A minibinder against an actinomycete lactoylglutathione lyase family enzyme

This site asks a binder to cover greasy side chains while accommodating the carboxylates scattered around them. The target is a catechol 2,3-dioxygenase-like lactoylglutathione lyase family enzyme from Actinomycetes. Its strands present aromatic rings, methionines and acidic residues, and the neighboring loops are rich in proline and carry more negative charge.

Target sequence: MKLMFLYQPVTDLEATVAFYRDELGLDESWREGKTTAAFRLPGTEIELMLDTPPDDGPEWRAGGFFAVDSVEAFVAEHPNITWVGEIIDVPGGKSATFQDPAGNTVHLMDQSAPEPTD

Starting binder, 66 residues: KVKIFKAGKNYIVVDDKGEYGWTKNVKLALKARKNKDISKLKKYKEVVRQYPPFLYYFIHQFIKEQ

The two are predicted to dock like this:
Amino acid sequence: MKLMFLYQPVTDLEATVAFYRDELGLDESWREGKTTAAFRLPGTEIELMLDTPPDDGPEWRAGGFFAVDSVEAFVAEHPNITWVGEIIDVPGGKSATFQDPAGNTVHLMDQSAPEPTD
Amino acid sequence: KVKIFKAGKNYIVVDDKGEYGWTKNVKLALKARKNKDISKLKKYKEVVRQYPPFLYYFIHQFIKEQ
Repeated sequence: MKLMFLYQPVTDLEATVAFYRDELGLDESWREGKTTAAFRLPGTEIELMLDTPPDDGPEWRAGGFFAVDSVEAFVAEHPNITWVGEIIDVPGGKSATFQDPAGNTVHLMDQSAPEPTD
Repeated sequence: KVKIFKAGKNYIVVDDKGEYGWTKNVKLALKARKNKDISKLKKYKEVVRQYPPFLYYFIHQFIKEQ
């Protein structure tokens, strides 16, 4: 498992951005529209992603997103852990979510859907 | 450069400015990449929002590499 980014859902993006920027002194890396912002974390290339979930869409719990070689293989190798929902198709591959014994959420991602070729 | 992300039956096509479109037609996605022109693709944000924020992560990693 390789940590790719940290995800935190937020209800007030601008207030939360102001907290990380002004109180914690972190640098904003990028923004996407009015819903999502990312902060650089000193000492690593890993970014913190703050996201406002859509009112009428799926909600994702706070947690790390970890790359694995194959989400399907990982799920098959760990049938007895607490899986949250099904394996889903995502841009570039698949994703699955599980909970550790403490109930913390862990997200998995892969790149099992290669870019199409001519 | 233009990059194509496959998500099930959807193709999401991203240009080097971080603008993106989508299609279910692989030939349109490949043509958009070849021509470096996503203007003929749909721009429906709701396709992106039905997934975790993976696309935003990948778009911004792709922009950084340009």

All structures and outcomes here are computed predictions, not measurements.

At the start, the binder's second helix lies across the target's strands. The binder's first strand makes backbone hydrogen bonds to target Gly92 and Glu115, and its first helix meets the target's tail around Pro116. Each mutant is built on the running best, initially this starting design.

For Ala7→Phe + Pro52→His, predicted binding is weakened relative to the running best. On the binder's first strand, Phe7 keeps alanine's contacts with target Val90 and Pro91 and adds Asp89. In the second helix, Pro52 rests against target Trp60, whereas His52 hydrogen-bonds to target Asp51 and touches Pro54. The new contacts may not repay the lost proline-to-ring packing, but either change could be responsible.

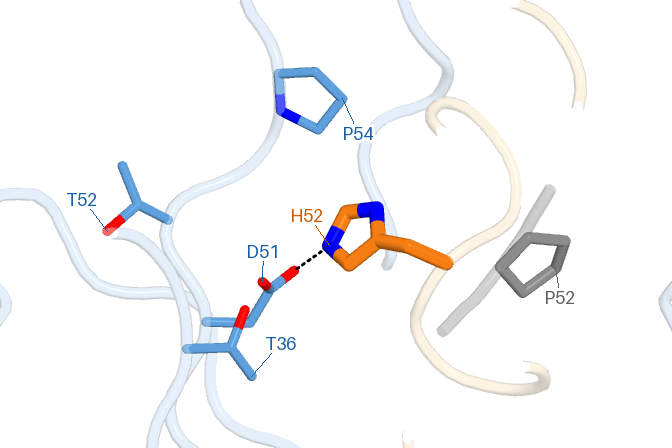
Pro52→His near target Asp51 and Pro54, with the old binder laid onto the new pose, the old side chain gray, the new one orange and target residues blue. Here and below, any dashes link polar atoms that lie close in one sampled model; the discussion ignores those that don't recur across predictions.

Seemingly, the Tyr20→Asp mutant's predicted affinity is far lower than that of the running best. Tyr20, on the binder's third strand, only grazes target Glu32, yet the mutant cannot be placed reliably on the target. A carboxylate near Glu32 may be repelled, or the ring may be needed for the binder's own fold.

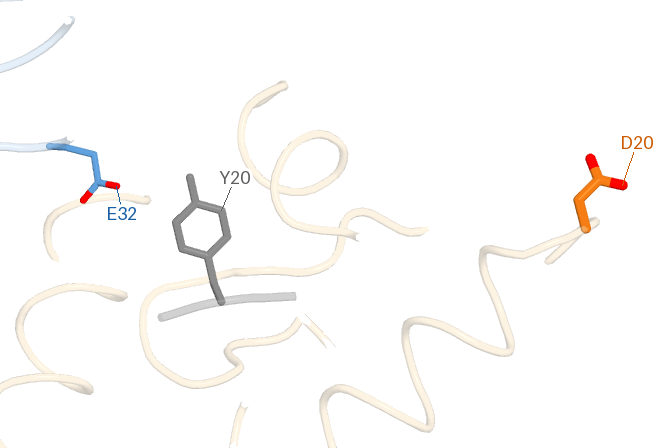
Tyr20→Asp near target Glu32, with the mutant laid onto the earlier design's pose.

If the binder takes on Tyr51→Arg + His60→Asp, its engagement with the target is expected to be impaired. Both changes are in the second helix. Tyr51 covers target Val90 and Pro91, while Arg51 instead pairs with target Asp51 and hydrogen-bonds to the Thr52 backbone. Asp60 still touches target Trp30, but loses histidine's hydrogen bond to Glu32 and sits near Glu47. Lost packing and charge repulsion are both plausible costs.

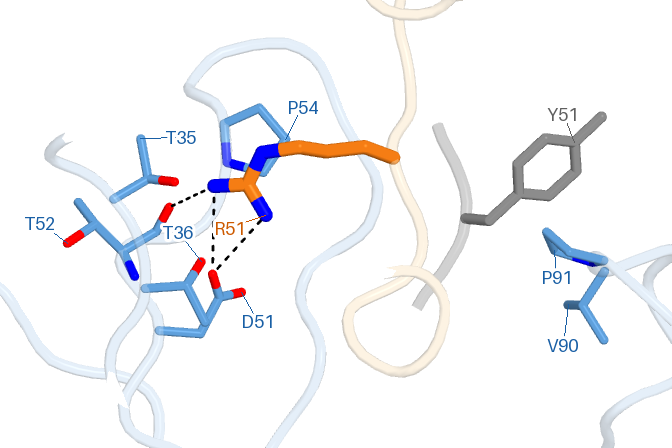
Tyr51→Arg with target Asp51, Thr52, Val90 and Pro91.

The sequence containing Lys3→Asn is predicted to bind far more loosely. Either side chain at this first-strand position merely brushes target Glu115, and binder Tyr57 even gains a contact with target Met109. The contacts do not explain so large a drop, though removing a positive charge near the acidic tail may contribute.

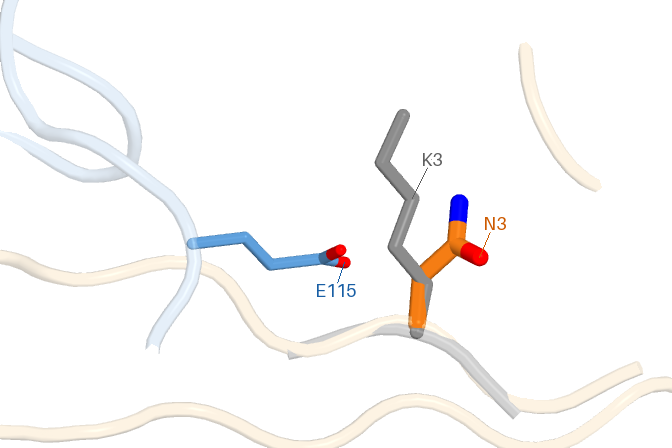
Lys3→Asn beside target Glu115.

For Gln50→Phe + Phe54→Ile, modelled binding is improved, and this mutant becomes the running best. In the second helix, Gln50 hardly reaches target Pro58, but Phe50 lies against Gly57 and Pro58, a loop surface suited to a flat ring. Ile54 keeps the hydrophobic contacts with target Phe65, Val90 and Met109 and lets go of polar Ser95. Binder Lys6, Tyr57 and Phe58 also pick up target Ala113, Met109 and Gln111, respectively. The helix may seat better, though neither change can be credited alone. Both are carried forward.

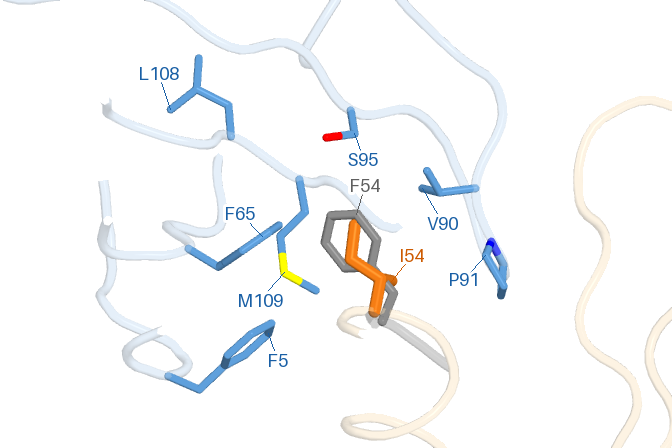
Phe54→Ile among target Phe65, Val90, Ser95 and Met109.

The Phe5→Leu mutant's computed affinity seems about the same as that of the running best. Both side chains lean from the binder's first strand onto target Pro91, which suggests that this contact does not require an aromatic ring. The binder keeps Phe5.

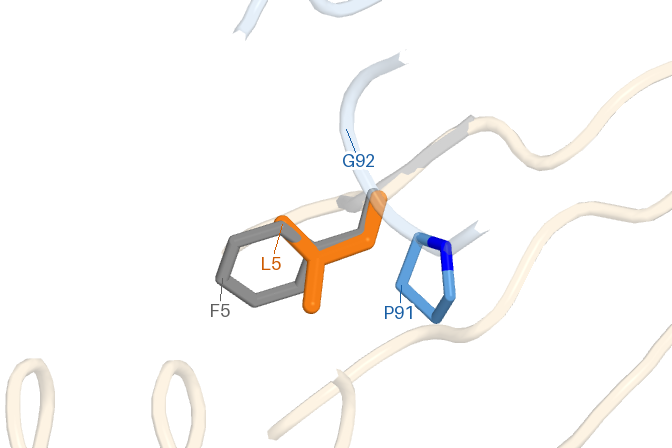
Binder Phe5→Leu beside target Pro91 and Gly92.

With Lys3→His + Leu55→Met, the binder's engagement is predicted to suffer. His3 packs against target Glu115 and hydrogen-bonds to it, where lysine scarcely makes contact, and Met55 in the second helix touches target Pro91 as leucine does. Binder Arg49 gains target Asp56, while binder Leu30 loses target Thr117. Histidine is mostly neutral, so lost charge at position 3 could again matter, although the methionine may share the blame.

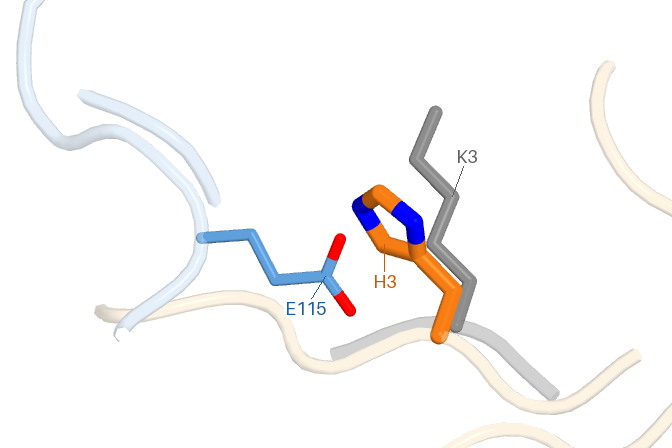
Lys3→His beside target Glu115.

The sequence containing Leu55→Phe is modelled as binding with roughly unchanged tightness. The ring takes over leucine's contact with target Pro91, and binder Arg49 again picks up target Asp56. The extra bulk finds no new partner, which may be why it brings no clear benefit. Leu55 stays.

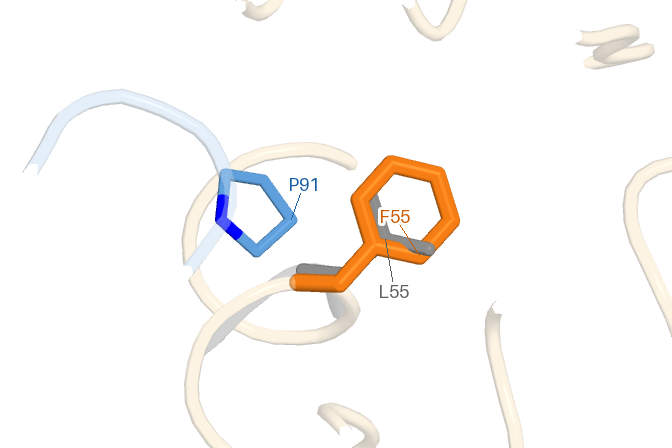
Leu55→Phe beside target Pro91.

For Pro53→Met + Lys64→Asn, predicted binding is greatly weakened, and no dependable pose emerges. In the running best, second-helix Pro53 nestles among target Phe5, Tyr7, Trp60 and Phe65, and binder Lys64 forms a salt bridge with target Glu47. A long, flexible methionine may suit that aromatic cluster less well than a compact ring, and asparagine cannot supply the charge. The two effects cannot be separated.

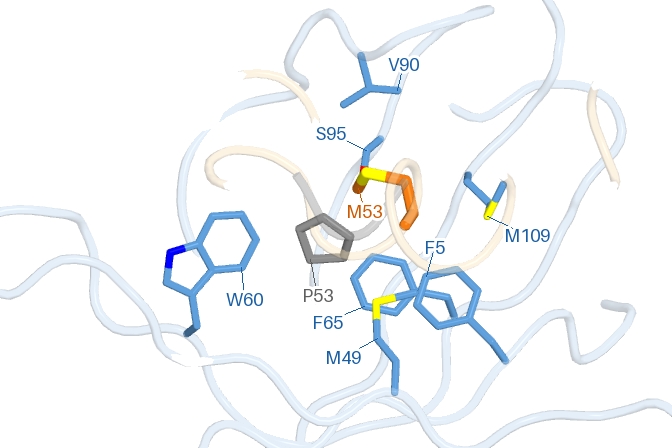
Pro53→Met near target Phe5, Trp60 and Phe65, with the mutant laid onto the earlier design's pose.

The Pro53→Leu + Ile54→Tyr mutant appears to have lower predicted affinity than the running best. Leu53 keeps target Tyr7, Trp60 and Phe65 and adds Met49 and Asp51, but loses target Phe5. Tyr54 adds target Trp60 and Pro91 to isoleucine's contacts. Binder Tyr57 shifts from target Met109 to Met49, and binder Lys64 gains a hydrogen bond to target Ser29. The larger pair touches more of the target, but may push the helix out of its preferred seat.

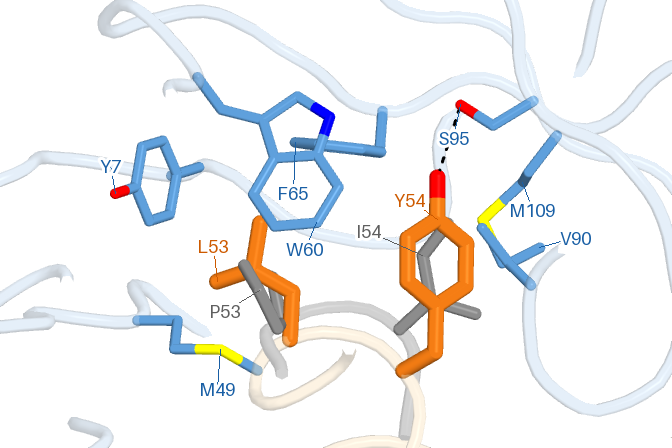
Pro53→Leu + Ile54→Tyr among target Tyr7, Met49, Trp60, Phe65 and Met109.

If the binder takes on Ile4→Asn + Ala7→Leu, its engagement is expected to be severely impaired. The mutant has no trustworthy placement. In the running best, Ile4 makes a backbone hydrogen bond to target Glu115 and packs against Glu115 and Pro116, while Ala7 fits against target Val90 and Pro91. Asparagine is polar and a poorer strand former, so it may undo the hold on the tail, although crowding by leucine could also contribute.

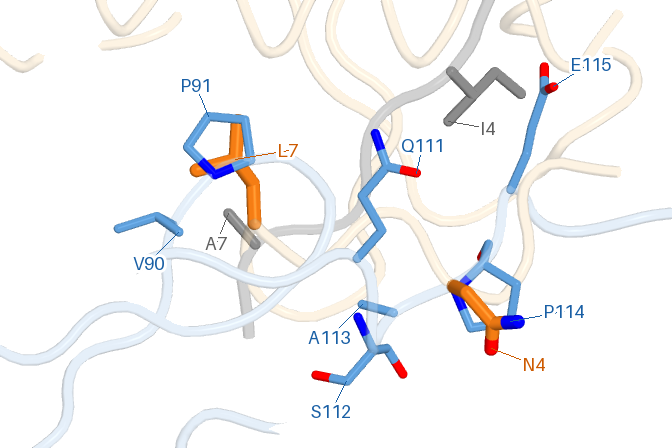
Ile4→Asn + Ala7→Leu near target Val90, Pro91 and Glu115, with the mutant laid onto the earlier design's pose.

The sequence containing Ile4→Val is predicted to bind about as tightly as the running best. Valine preserves the backbone hydrogen bond and the packing against target Glu115 and Pro116. A branched, strand-favoring hydrophobic residue seems sufficient here, even one a carbon shorter. Ile4 is retained.

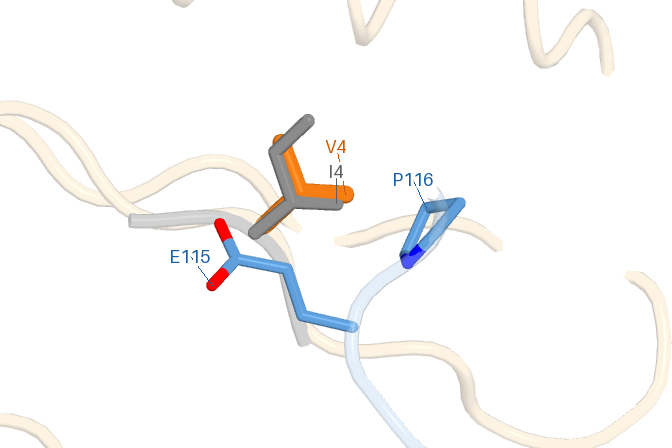
Ile4→Val with target Glu115 and Pro116.

For Gly8→Lys + Phe50→Tyr, computed binding is weakened. Gly8, in a binder loop, skims target Asp89, and lysine finds no lasting partner despite that nearby acid. Tyr50 keeps target Gly57 and Pro58 and adds Asp56, while binder Lys6 loses target Ala113. The loop may need glycine's backbone freedom, or the added hydroxyl may be costly to bury.

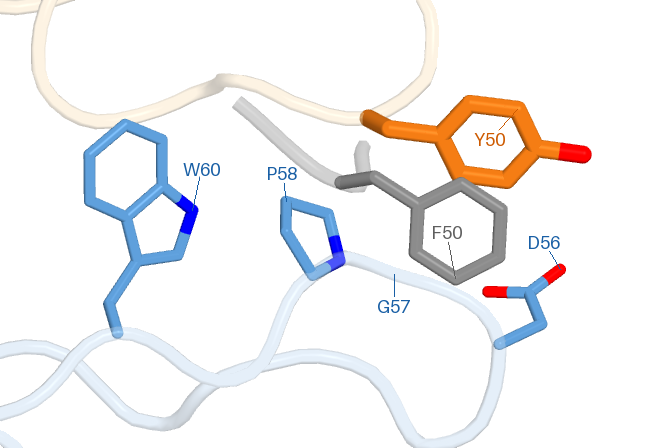
Phe50→Tyr with target Asp56, Gly57, Pro58 and Trp60.

Seemingly, the Phe58→Leu mutant's predicted affinity is higher, and it becomes the running best. In the second helix, Phe58 contacts target Met109 and Gln111, whereas Leu58 settles against target Pro91. Binder Arg49 also gains target Asp56, though that contact appears in mutants that bring no improvement too. The likelier explanation is that the smaller side chain fits better among the binder's hydrophobic residues around that proline. Leu58 is carried forward.

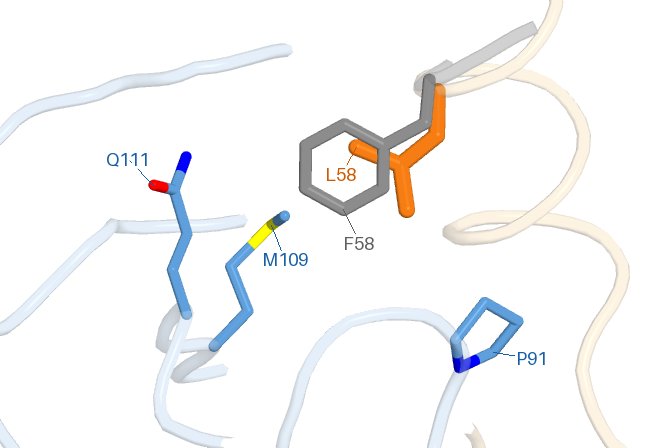
Phe58→Leu with target Pro91, Met109 and Gln111.

With Tyr57→Ala, the binder's engagement is expected to be impaired. Tyr57 reaches from the second helix to target Met4, Phe5 and Met109, and alanine reaches only Phe5. New contacts from binder Leu30 to target Asp118 and from binder His60 to target Glu32 do not make up the difference. The ring probably earns its place by covering the methionines.

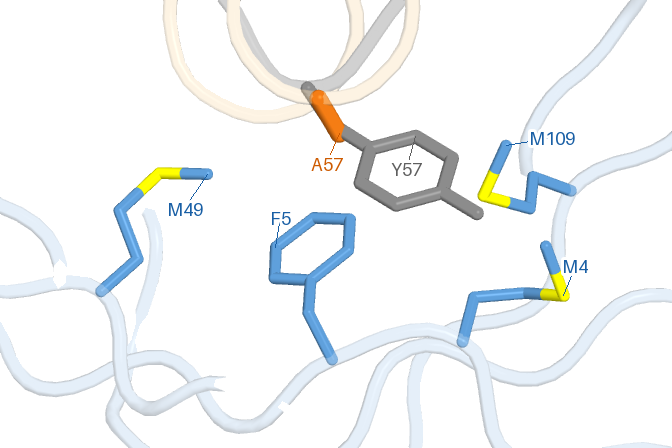
Tyr57→Ala with target Met4, Phe5, Met49 and Met109.

The sequence containing Ile4→Arg + Tyr11→Asp is predicted to bind far more loosely, and its position on the target is uncertain. In the running best, Ile4 and second-strand Tyr11 both press against target Pro116. Charged groups probably suit this nonpolar cradle poorly, even with target Glu115 nearby as a possible partner for arginine. They may also disturb the binder's sheet.

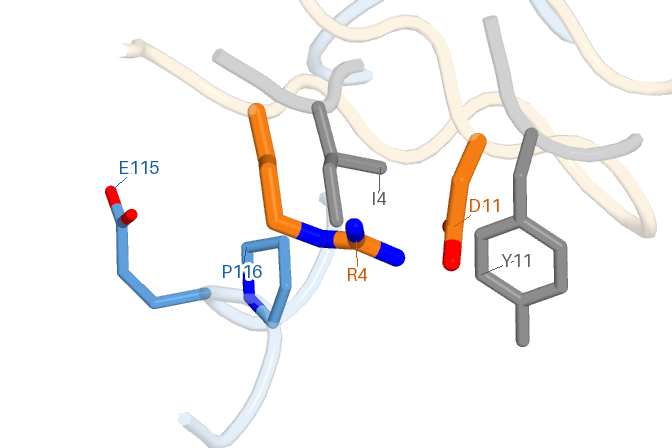
Ile4→Arg + Tyr11→Asp near target Glu115 and Pro116, with the mutant laid onto the earlier design's pose.

For Ala7→Leu + Tyr57→Ala, modelled binding is weakened. Leu7 keeps target Val90 and Pro91 and adds Asp89, while Ala57 again gives up target Met4 and Met109. Binder Phe5 and His60 gain target Gly92 and Glu32, respectively, and binder Arg49 loses its packing against target Asp56. Tyr57→Ala is a setback by itself, and leucine does not rescue it. Because the pose survives with Leu7 here, asparagine is the likelier cause of the severe loss with Ile4→Asn + Ala7→Leu.

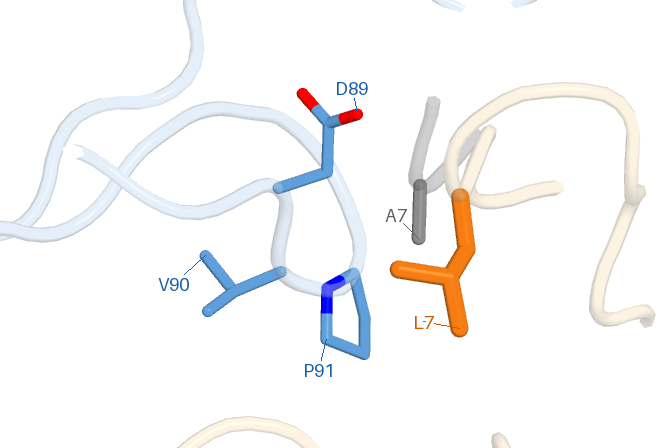
Ala7→Leu with target Asp89, Val90 and Pro91.

The best design overall carries Gln50→Phe + Phe54→Ile + Phe58→Leu. It is predicted to bind far better than the starting design, and its interface is modelled with confidence.

Final sequence: KVKIFKAGKNYIVVDDKGEYGWTKNVKLALKARKNKDISKLKKYKEVVRFYPPILYYLIHQFIKEQ

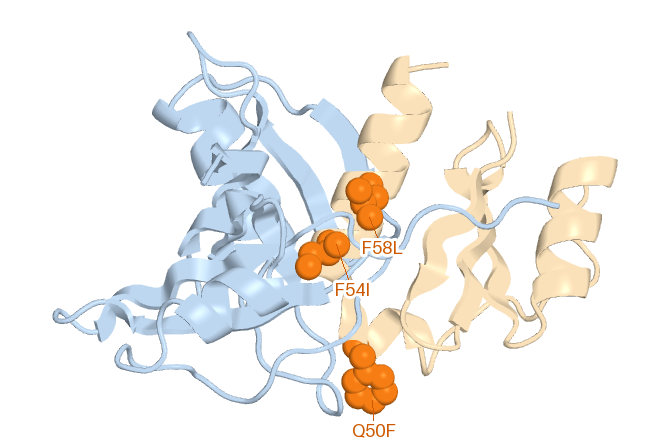
The whole final complex, with the target pale blue, the binder pale orange and the side chains that differ from the start as orange spheres.

The predictions favor a second helix whose hydrophobic side chains are sized to their places. That means compact Pro53 in the target's aromatic cluster, Ile54 against target Phe65, Val90 and Met109, a large ring at binder position 57 over target Met4 and Met109, and leucine over phenylalanine at 58. Binder Phe50 on target Pro58 is favored together with Ile54, their separate shares being unknown.

They also favor nonpolar surroundings for target Pro91 and Pro116. Binder positions 5, 7, 12, 51, 55 and 58 enclose the former, with leucine and phenylalanine about equal at 5 and 55. Positions 4, 11, 26 and 30 hold the latter, with isoleucine or valine serving at 4, and the first strand keeps its backbone hydrogen bonds. Around the edge, binder Arg33, Arg49 and Lys64 pair with target Glu115, Asp56 and Glu47, respectively, and binder His60 hydrogen-bonds to target Glu32. Binder Lys3 and Tyr20 are worth keeping despite their scant contact.

Partly on the evidence of paired changes, the predictions argue against placing carboxylates near the target's acids, removing the binder's positive charges at 3 and 64, putting polar residues at 4 and 11, and replacing the prolines at 52 and 53. They give no support to adding bulk merely to touch more of the target.